# Designing an antibody against a RES domain-containing protein

Our target is a RES domain-containing protein from Pseudomonadota: MEVRNTQQRLEVAAIHRWSVAQVRLGLLEESPNWDADSPWHNSRFRDPASGQAWVVYVADHAWSGEVRLLDGRAPG

Our starting antibody Fv, numbered sequentially along VH and along VL: VH: QVQLVQSGAEVKKPGSSVKVSCKASGGSFSNSYVSWVRQAPGQGLEWMGGINPSDGYTNYAQKFQGRVTITADESSAYMELSSLRSEDTAVYYCATGDPRKHGGAFIYWGQGTLVTVSS VL: DIQMTQSPSTLSASVGDRVTITCRASQNIKNRLAWYQQKPGKAPNLLIYKASTLQTGVPSRFSGSGSGTEFTLTISSLQPDDLATYYCQQSYDLYTFGQGTKVEVK

Predicted complex (target, then binder):
């Protein structure tokens, strides 16, 4: 799956679900509560093979959540 | 600076419905969660429901599920409460915040709309 | 359903007093807690969000603390303009307000 910057509720959920599954398979590293000051549940995921990292802020009743790339930017 | 301007006071009979509007002046709801909060005379604040206008995602308090409908576009939000009873007499506020910045807090509040339900 | 319990319900204080209001959540809400001030006939006004972050334009005598289930709003030196009703509000699972704390002049 291609991980990109997004605030679309369904896409955030799909990337989160995929990322967690990859962690369970040992293919990604997860740092839970990475943004400790955020009121939102969040985790940082890192692909150790590429060094690519991203944070997921989980959607709730008020906000769609967000996926944000940490070491690169998606074309706008 | 965003201002929330609500529709005027209403007097309603039991069993009828009311629709209160809330318009963002000097801005839009594009990064907002819009909530409706009511306050009966001499009572505390009660959250009724809300909407994220950007994706249309809505939530209602259990107490109002089935009687309240909340809709919105980028600059206006509406709350319709049906099957009105005298206990629904209250001031109805719209309130917004930016979930990303404020964690669900409401920064902007409308002036309130008094709805009186009496026979 | 998250219940928010404020104490005290009514508080009498003199100008210059340190005022403390507490808010307890029925479950862990992290820092998803806001404090509002409301004067008669007016809409509520945000004082503090994320438990301890002071909203722009709010006097520095207001402060918030706590996380999880117990939260405190403190007014370090009460001013006449601070006589109002104060509400806490959680946003962790939908929204719930506390029942309010009315601050009166002694």
């Amino acid at each position: 799956m291609e991980v990109r910057n997004t605030q679309q509720r369904l896409e955030v959920a799909a990337i989160h679900r995929w990322s967690v599954a990859q962690v369970r398979l040992g293919l990604l590293e997860e740092s839970p509560n990475w943004d400790a000051d955020s009121p939102w549940h969040n985790s940082r995921f890192r692909d150790p093979a590429s060094g690519q990292a991203w944070v997921v802020y989980v959607a709730d009743h008020a906000w769609s959540g967000e996926v944000r790339l940490l070491d690169g930017r998606a074309p706008g | 600076q965003v201002q929330l301007v609500q529709s005027g006071a209403e007097v309603k009979k039991p069993g009828s419905s009311v629709k209160v509007s809330c318009k963002a002046s000097g801005g839009s709801f594009s990064n907002s969660y819009v909530s409706w909060v009511r306050q009966a005379p001499g009572q505390g604040l009660e959250w009724m429901g809300g909407i994220n206008p950007s994706d249309g995602y809505t939530n209602y308090a259990q107490k109002f599920q089935g009687r309240v409908t909340i809709t919105a576009d980028e600059s206006s939000a509406y709350m319709e409460l049906s099957s009105l009873r005298s206990e629904d007499t209250a001031v109805y506020y719209c309130a917004t915040g930016d979930p990303r910045k404020h964690g669900g807090a409401f920064i902007y509040w409308g002036q309130g709309t008094l709805v009186t339900v009496s026979s | 359903d998250i219940q928010m319990t404020q104490s005290p319900s009514t508080l009498s204080a003199s100008v210059g007093d340190r005022v403390t209001i507490t808010c307890r959540a029925s479950q862990n809400i992290k820092n998803r807690l806001a404090w509002y001030q409301q004067k008669p006939g007016k809409a509520p006004n945000l004082l503090i969000y994320k438990a301890s972050t002071l909203q722009t334009g709010v006097p520095s005598r207001f402060s918030g603390s706590g996380s999880g289930t117990e939260f405190t709003l403190t007014i370090s030196s009460l001013q006449p303009d601070d006589l109002a009703t104060y509400y806490c509000q959680q946003s962790y699972d939908l929204y719930t307000f506390g029942q309010g704390t009315k601050v009166e002049v002694k």

Every structure and binding change here is computed rather than measured.

## Design 1

We begin with VH p.Arg100Lys. This CDR-H3 arginine rests against target Trp63 and forms a salt bridge with Glu66, near the like-charged Arg68. Predicted binding is higher, giving us our current lead. Lysine keeps the same neighbours, so the contacts don't explain the gain.

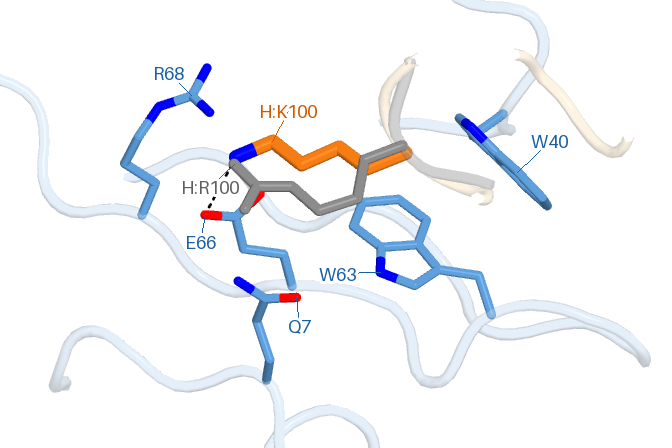
VH p.Arg100Lys, with the old side chain gray, the new one orange, and target residues, including Trp63, Glu66 and Arg68, blue. Only one of the repeated predictions is pictured each time, with dashes for its possible hydrogen bonds; only those that persist from model to model count as bonds in the text.

## Design 2

Next comes VH p.Pro99Leu + p.Lys100Phe. The proline touches target Trp40, Ala62 and Trp63, and the lysine pairs with Glu66. Modelled in complex, the variant seems a weaker binder than the current lead. Its placement is uncertain; losing the charge may matter, but we can't separate the substitutions.

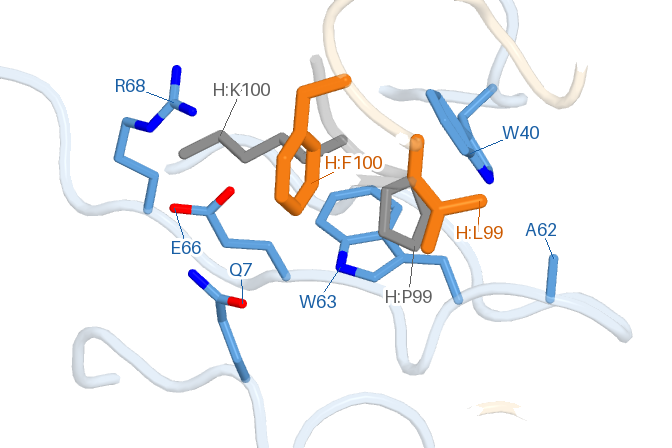
VH p.Pro99Leu + p.Lys100Phe beside target Trp40, Ala62, Trp63 and Glu66.

## Design 3

VL p.Ser91Lys replaces a CDR-L3 serine whose backbone hydrogen-bonds to target His61. This is expected to lower affinity, so serine stays. No reliable structure emerges, though a long side chain may fit poorly here.

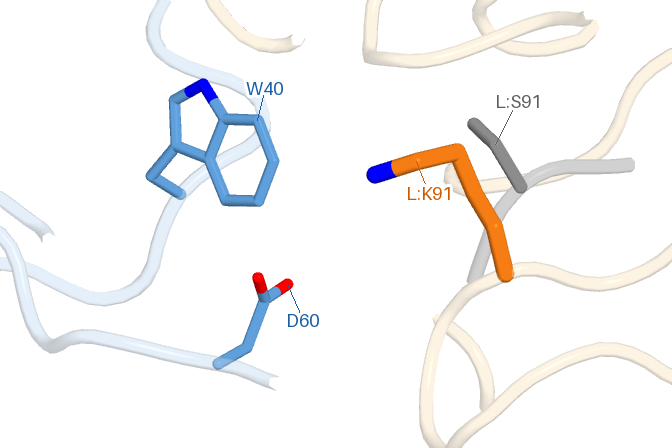
VL p.Ser91Lys with target Trp40 and Asp60.

## Design 4

Now take VH p.Lys100Arg + VL p.Ser91Ala, changing the partners of target Glu66 and His61, respectively. The model expects binding to fall. The geometry is unresolved, and restoring arginine could account for the loss without any harm from alanine.

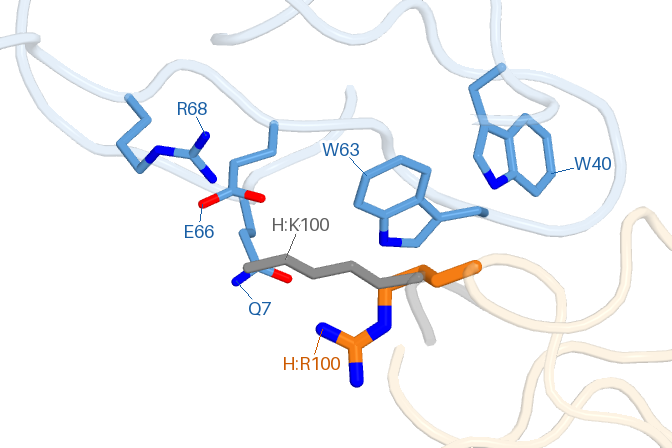
VH p.Lys100Arg near target Trp63, Glu66 and Arg68.

## Design 5

VH p.Tyr57Thr + p.Lys100His changes that lysine along with a CDR-H2 tyrosine lying against target Arg9 and His61. This variant may well bind far less tightly than the current lead, the model suggests. Without a dependable structure, we can only suspect lost packing and charge pairing.

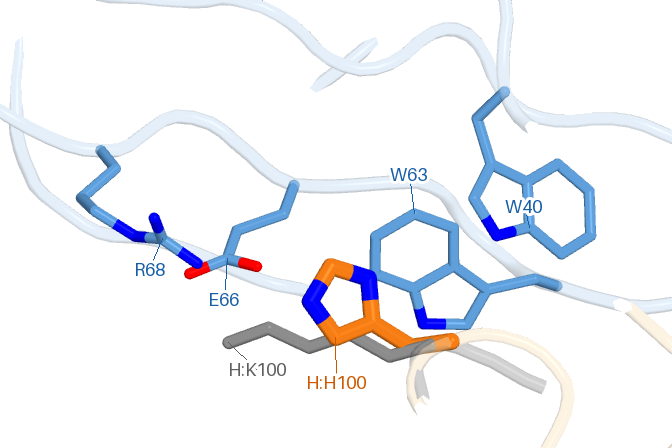
VH p.Lys100His with target Trp40, Trp63, Glu66 and Arg68.

## Design 6

VH p.Phe106Gln alters a CDR-H3 residue with no consistent target contact. When it is modelled, the complex is stabilized, and this becomes the current lead.

Glutamine makes no lasting contact either, but look at CDR-L1. VL Lys30 and Asn31 gain hydrogen bonds to the target backbone at Ser38 and Asp37, respectively, and the asparagine settles against target Pro39. The effect is probably indirect, perhaps through how VH and VL sit together.

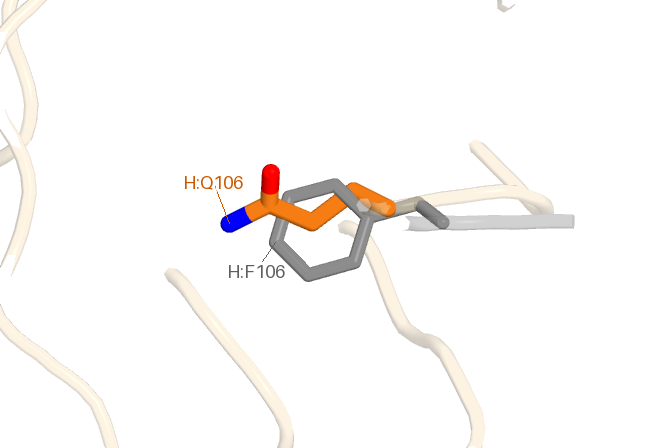
VH p.Phe106Gln, with no target residue near enough to draw.

## Design 7

With VL p.Lys50Val, we replace a CDR-L2 lysine that leans on target Pro39. Predicted binding is about steady, and we keep lysine. Valine touches the same proline, while VH Asn59 picks up target His61. Nonpolar contact, which either side chain can supply, is probably enough here.

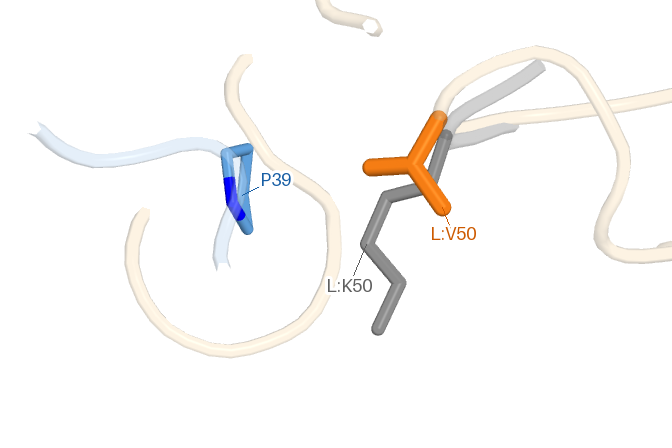
VL p.Lys50Val beside target Pro39.

## Design 8

Consider VH p.Asp55Tyr + p.Pro99Glu + p.Lys100Gln. The aspartate and lysine form salt bridges with target Arg9 and Glu66, and the proline meets Trp40, Ala62 and Trp63. The modelled variant appears a much weaker binder. It can't be placed reliably; removing both charge pairs while adding an acid near tryptophans is plausibly costly.

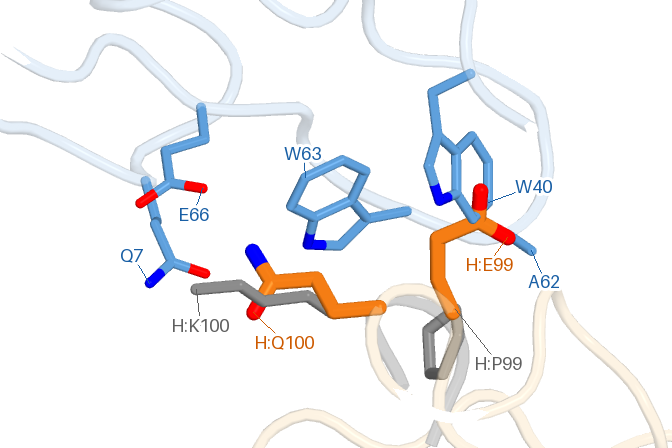
VH p.Pro99Glu + p.Lys100Gln, overlaid on the earlier design's pose, with target Trp40, Trp63 and Glu66.

## Design 9

Here is VH p.Lys100His alone, at the contact with target Trp63 and Glu66. It is expected to reduce affinity, so lysine stays. Histidine still touches Trp63, and VH Asn59 gains target His61, but the salt bridge disappears. Being shorter and mostly neutral, histidine is likely a poorer partner for glutamate.

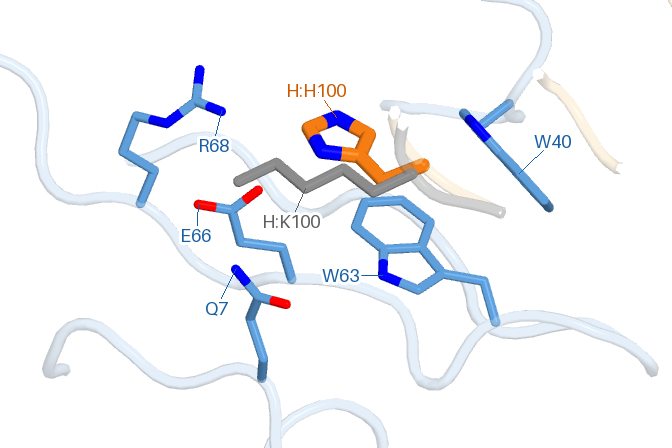
VH p.Lys100His among target Gln7, Trp63, Glu66 and Arg68.

## Design 10

In VH p.Pro99Gly + p.Ile107Pro, the outgoing proline sits against target Trp40, Ala62 and Trp63, while the isoleucine has no regular partner. The model expects binding to rise, and both substitutions join the current lead.

Glycine only grazes those residues, and the new proline makes no stable contact. VL Arg32 gains a hydrogen bond to the backbone of target Pro39, as VH Asn52 loses its bond to target Ala62. Together, flexible glycine and rigid proline may reshape CDR-H3.

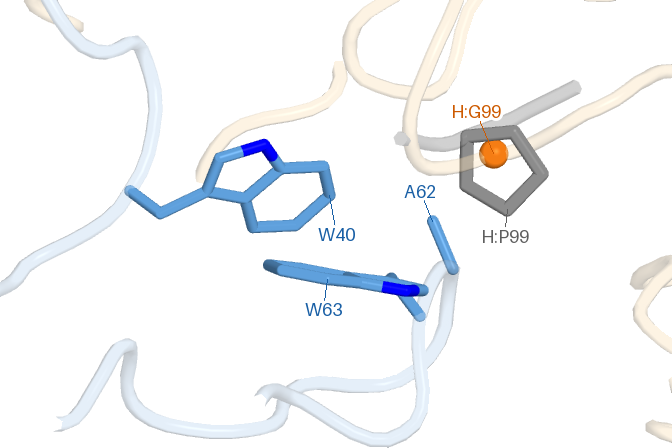
VH p.Pro99Gly with target Trp40, Ala62 and Trp63.

## Design 11

VH p.Ser54Lys changes a CDR-H2 serine that has no persistent hold on the target. Taken alone, it is predicted to bind about as tightly as the current lead, which we retain. Lysine finds no steady partner either, probably explaining the tie.

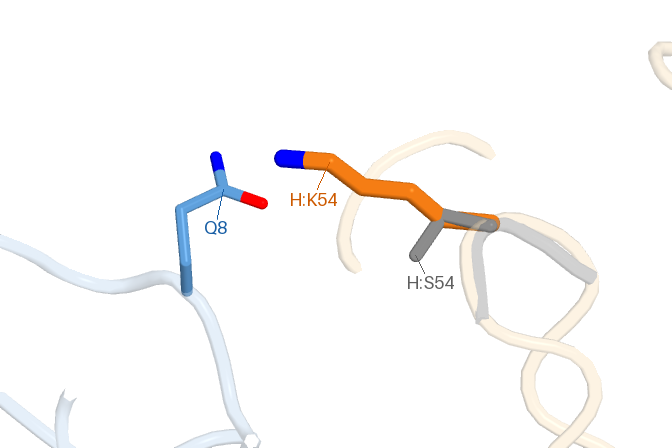
VH p.Ser54Lys near target Gln8.

## Design 12

Now we have VH p.Tyr57Gln + p.Lys101Glu + p.His102Phe. Only the tyrosine consistently touches the target, at Arg9 and His61. In the model, the complex is stabilized, and we carry all three forward.

None of the new side chains makes a sustained contact. VL Lys30 gains packing against target Trp40, yet VH Tyr33 loses target Ala62, VH Asp55 loses its salt bridge, and VL Leu94 loses its backbone hydrogen bond to target His61. These contacts don't readily explain the gain, and no single substitution can take credit.

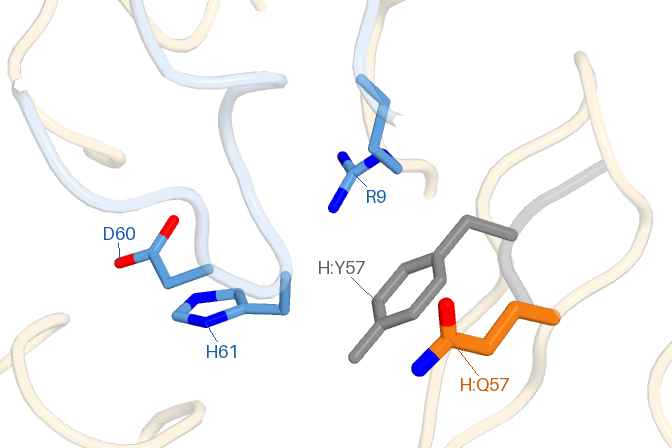
VH p.Tyr57Gln with target Arg9, Asp60 and His61.

## Design 13

VL p.Ser91Met revisits a serine that now just brushes target Asp60 and His61. Computed binding is lower, so serine remains. Methionine touches them just as lightly. VH Tyr33 and Asp55 recover their lost contacts, but VL Lys30 leaves target Trp40, suggesting that extra bulk shifts the interface.

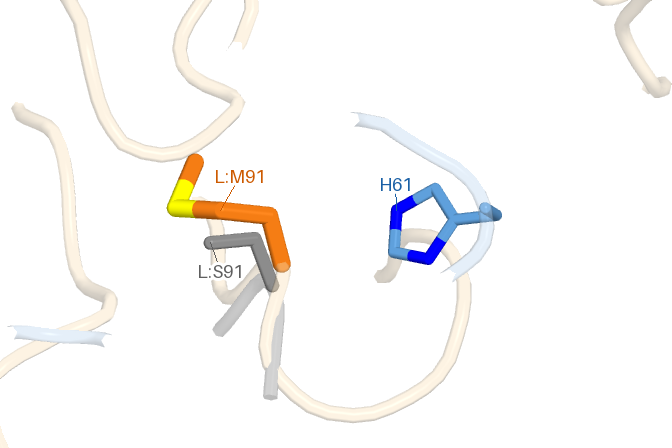
VL p.Ser91Met beside target His61.

## Design 14

VL p.Leu94Phe swaps a CDR-L3 leucine resting on target His61. The model expects binding roughly to hold, and we keep leucine. Phenylalanine preserves the contact, while VH Lys100 comes near the like-charged target Arg68. Either hydrophobic side chain seems adequate.

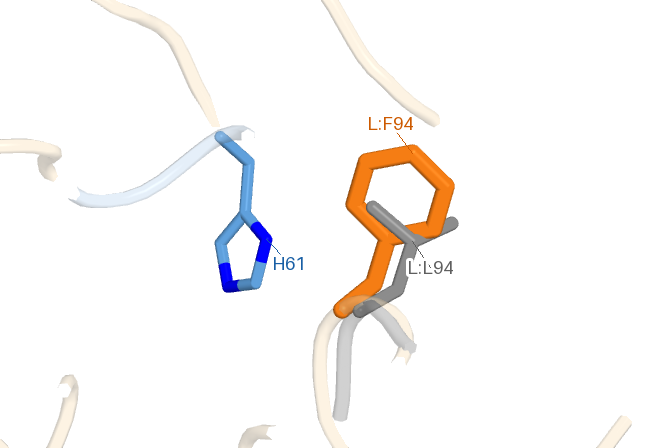
VL p.Leu94Phe beside target His61.

## Design 15

VH p.Tyr33Val replaces a CDR-H1 ring that also lies against target His61. By prediction, this variant may well bind less tightly than the current lead.

Valine meets target Ala62 instead. VH Asn31, VH Asp55 and VL Ser91 gain polar contacts with target Ser64, Arg9 and His61, respectively, but VL Lys30 again loses target Trp40. Those additions apparently don't repay the lost packing.

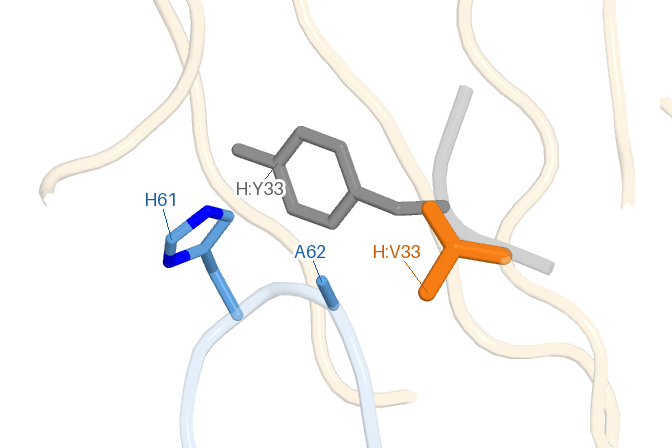
VH p.Tyr33Val with target His61 and Ala62.

## What this target wants

Design 12 is our best overall, with a confidently modelled interface and far better predicted binding than the start. It carries VH p.Tyr57Gln + p.Pro99Gly + p.Arg100Lys + p.Lys101Glu + p.His102Phe + p.Phe106Gln + p.Ile107Pro.

Its sequence: VH: QVQLVQSGAEVKKPGSSVKVSCKASGGSFSNSYVSWVRQAPGQGLEWMGGINPSDGQTNYAQKFQGRVTITADESSAYMELSSLRSEDTAVYYCATGDGKEFGGAQPYWGQGTLVTVSS VL: DIQMTQSPSTLSASVGDRVTITCRASQNIKNRLAWYQQKPGKAPNLLIYKASTLQTGVPSRFSGSGSGTEFTLTISSLQPDDLATYYCQQSYDLYTFGQGTKVEVK

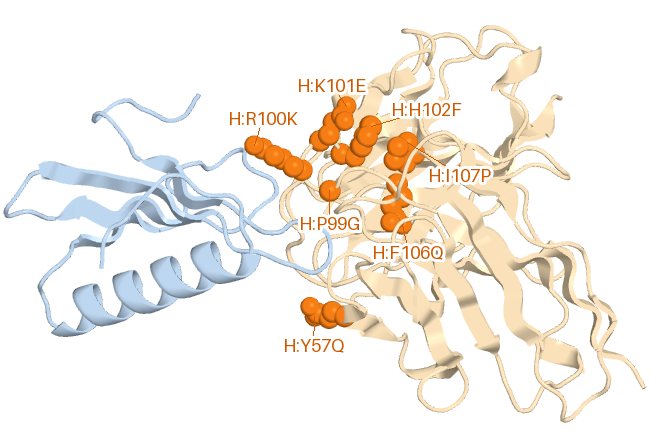
The final complex, with the target pale blue, the binder pale orange, and side chains differing from the start as orange spheres.

Notice that every retained substitution is in VH, yet VL supplies most of the interface. The predictions favor hydrogen-bond donors at VL Lys30, Asn31 and Arg32, gripping the target loop backbone from Asp37 to Pro39, with the arginine also pairing with target Asp60. VL Tyr92 packs against and hydrogen-bonds to target His41, and VL position 50 offers nonpolar contact to target Pro39.

Around target His61, they favor aromatic or hydrophobic side chains: VH Tyr33, VL Leu94 and VL Tyr95. Facing target Trp63 and Glu66, they prefer lysine at VH position 100, and CDR-H3 residues outside the interface appear to help indirectly.

Finally, the predictions argue against removing that lysine's charge, putting a long side chain at VL position 91, or trading the VH Tyr33 ring for valine, even when extra contacts appear elsewhere.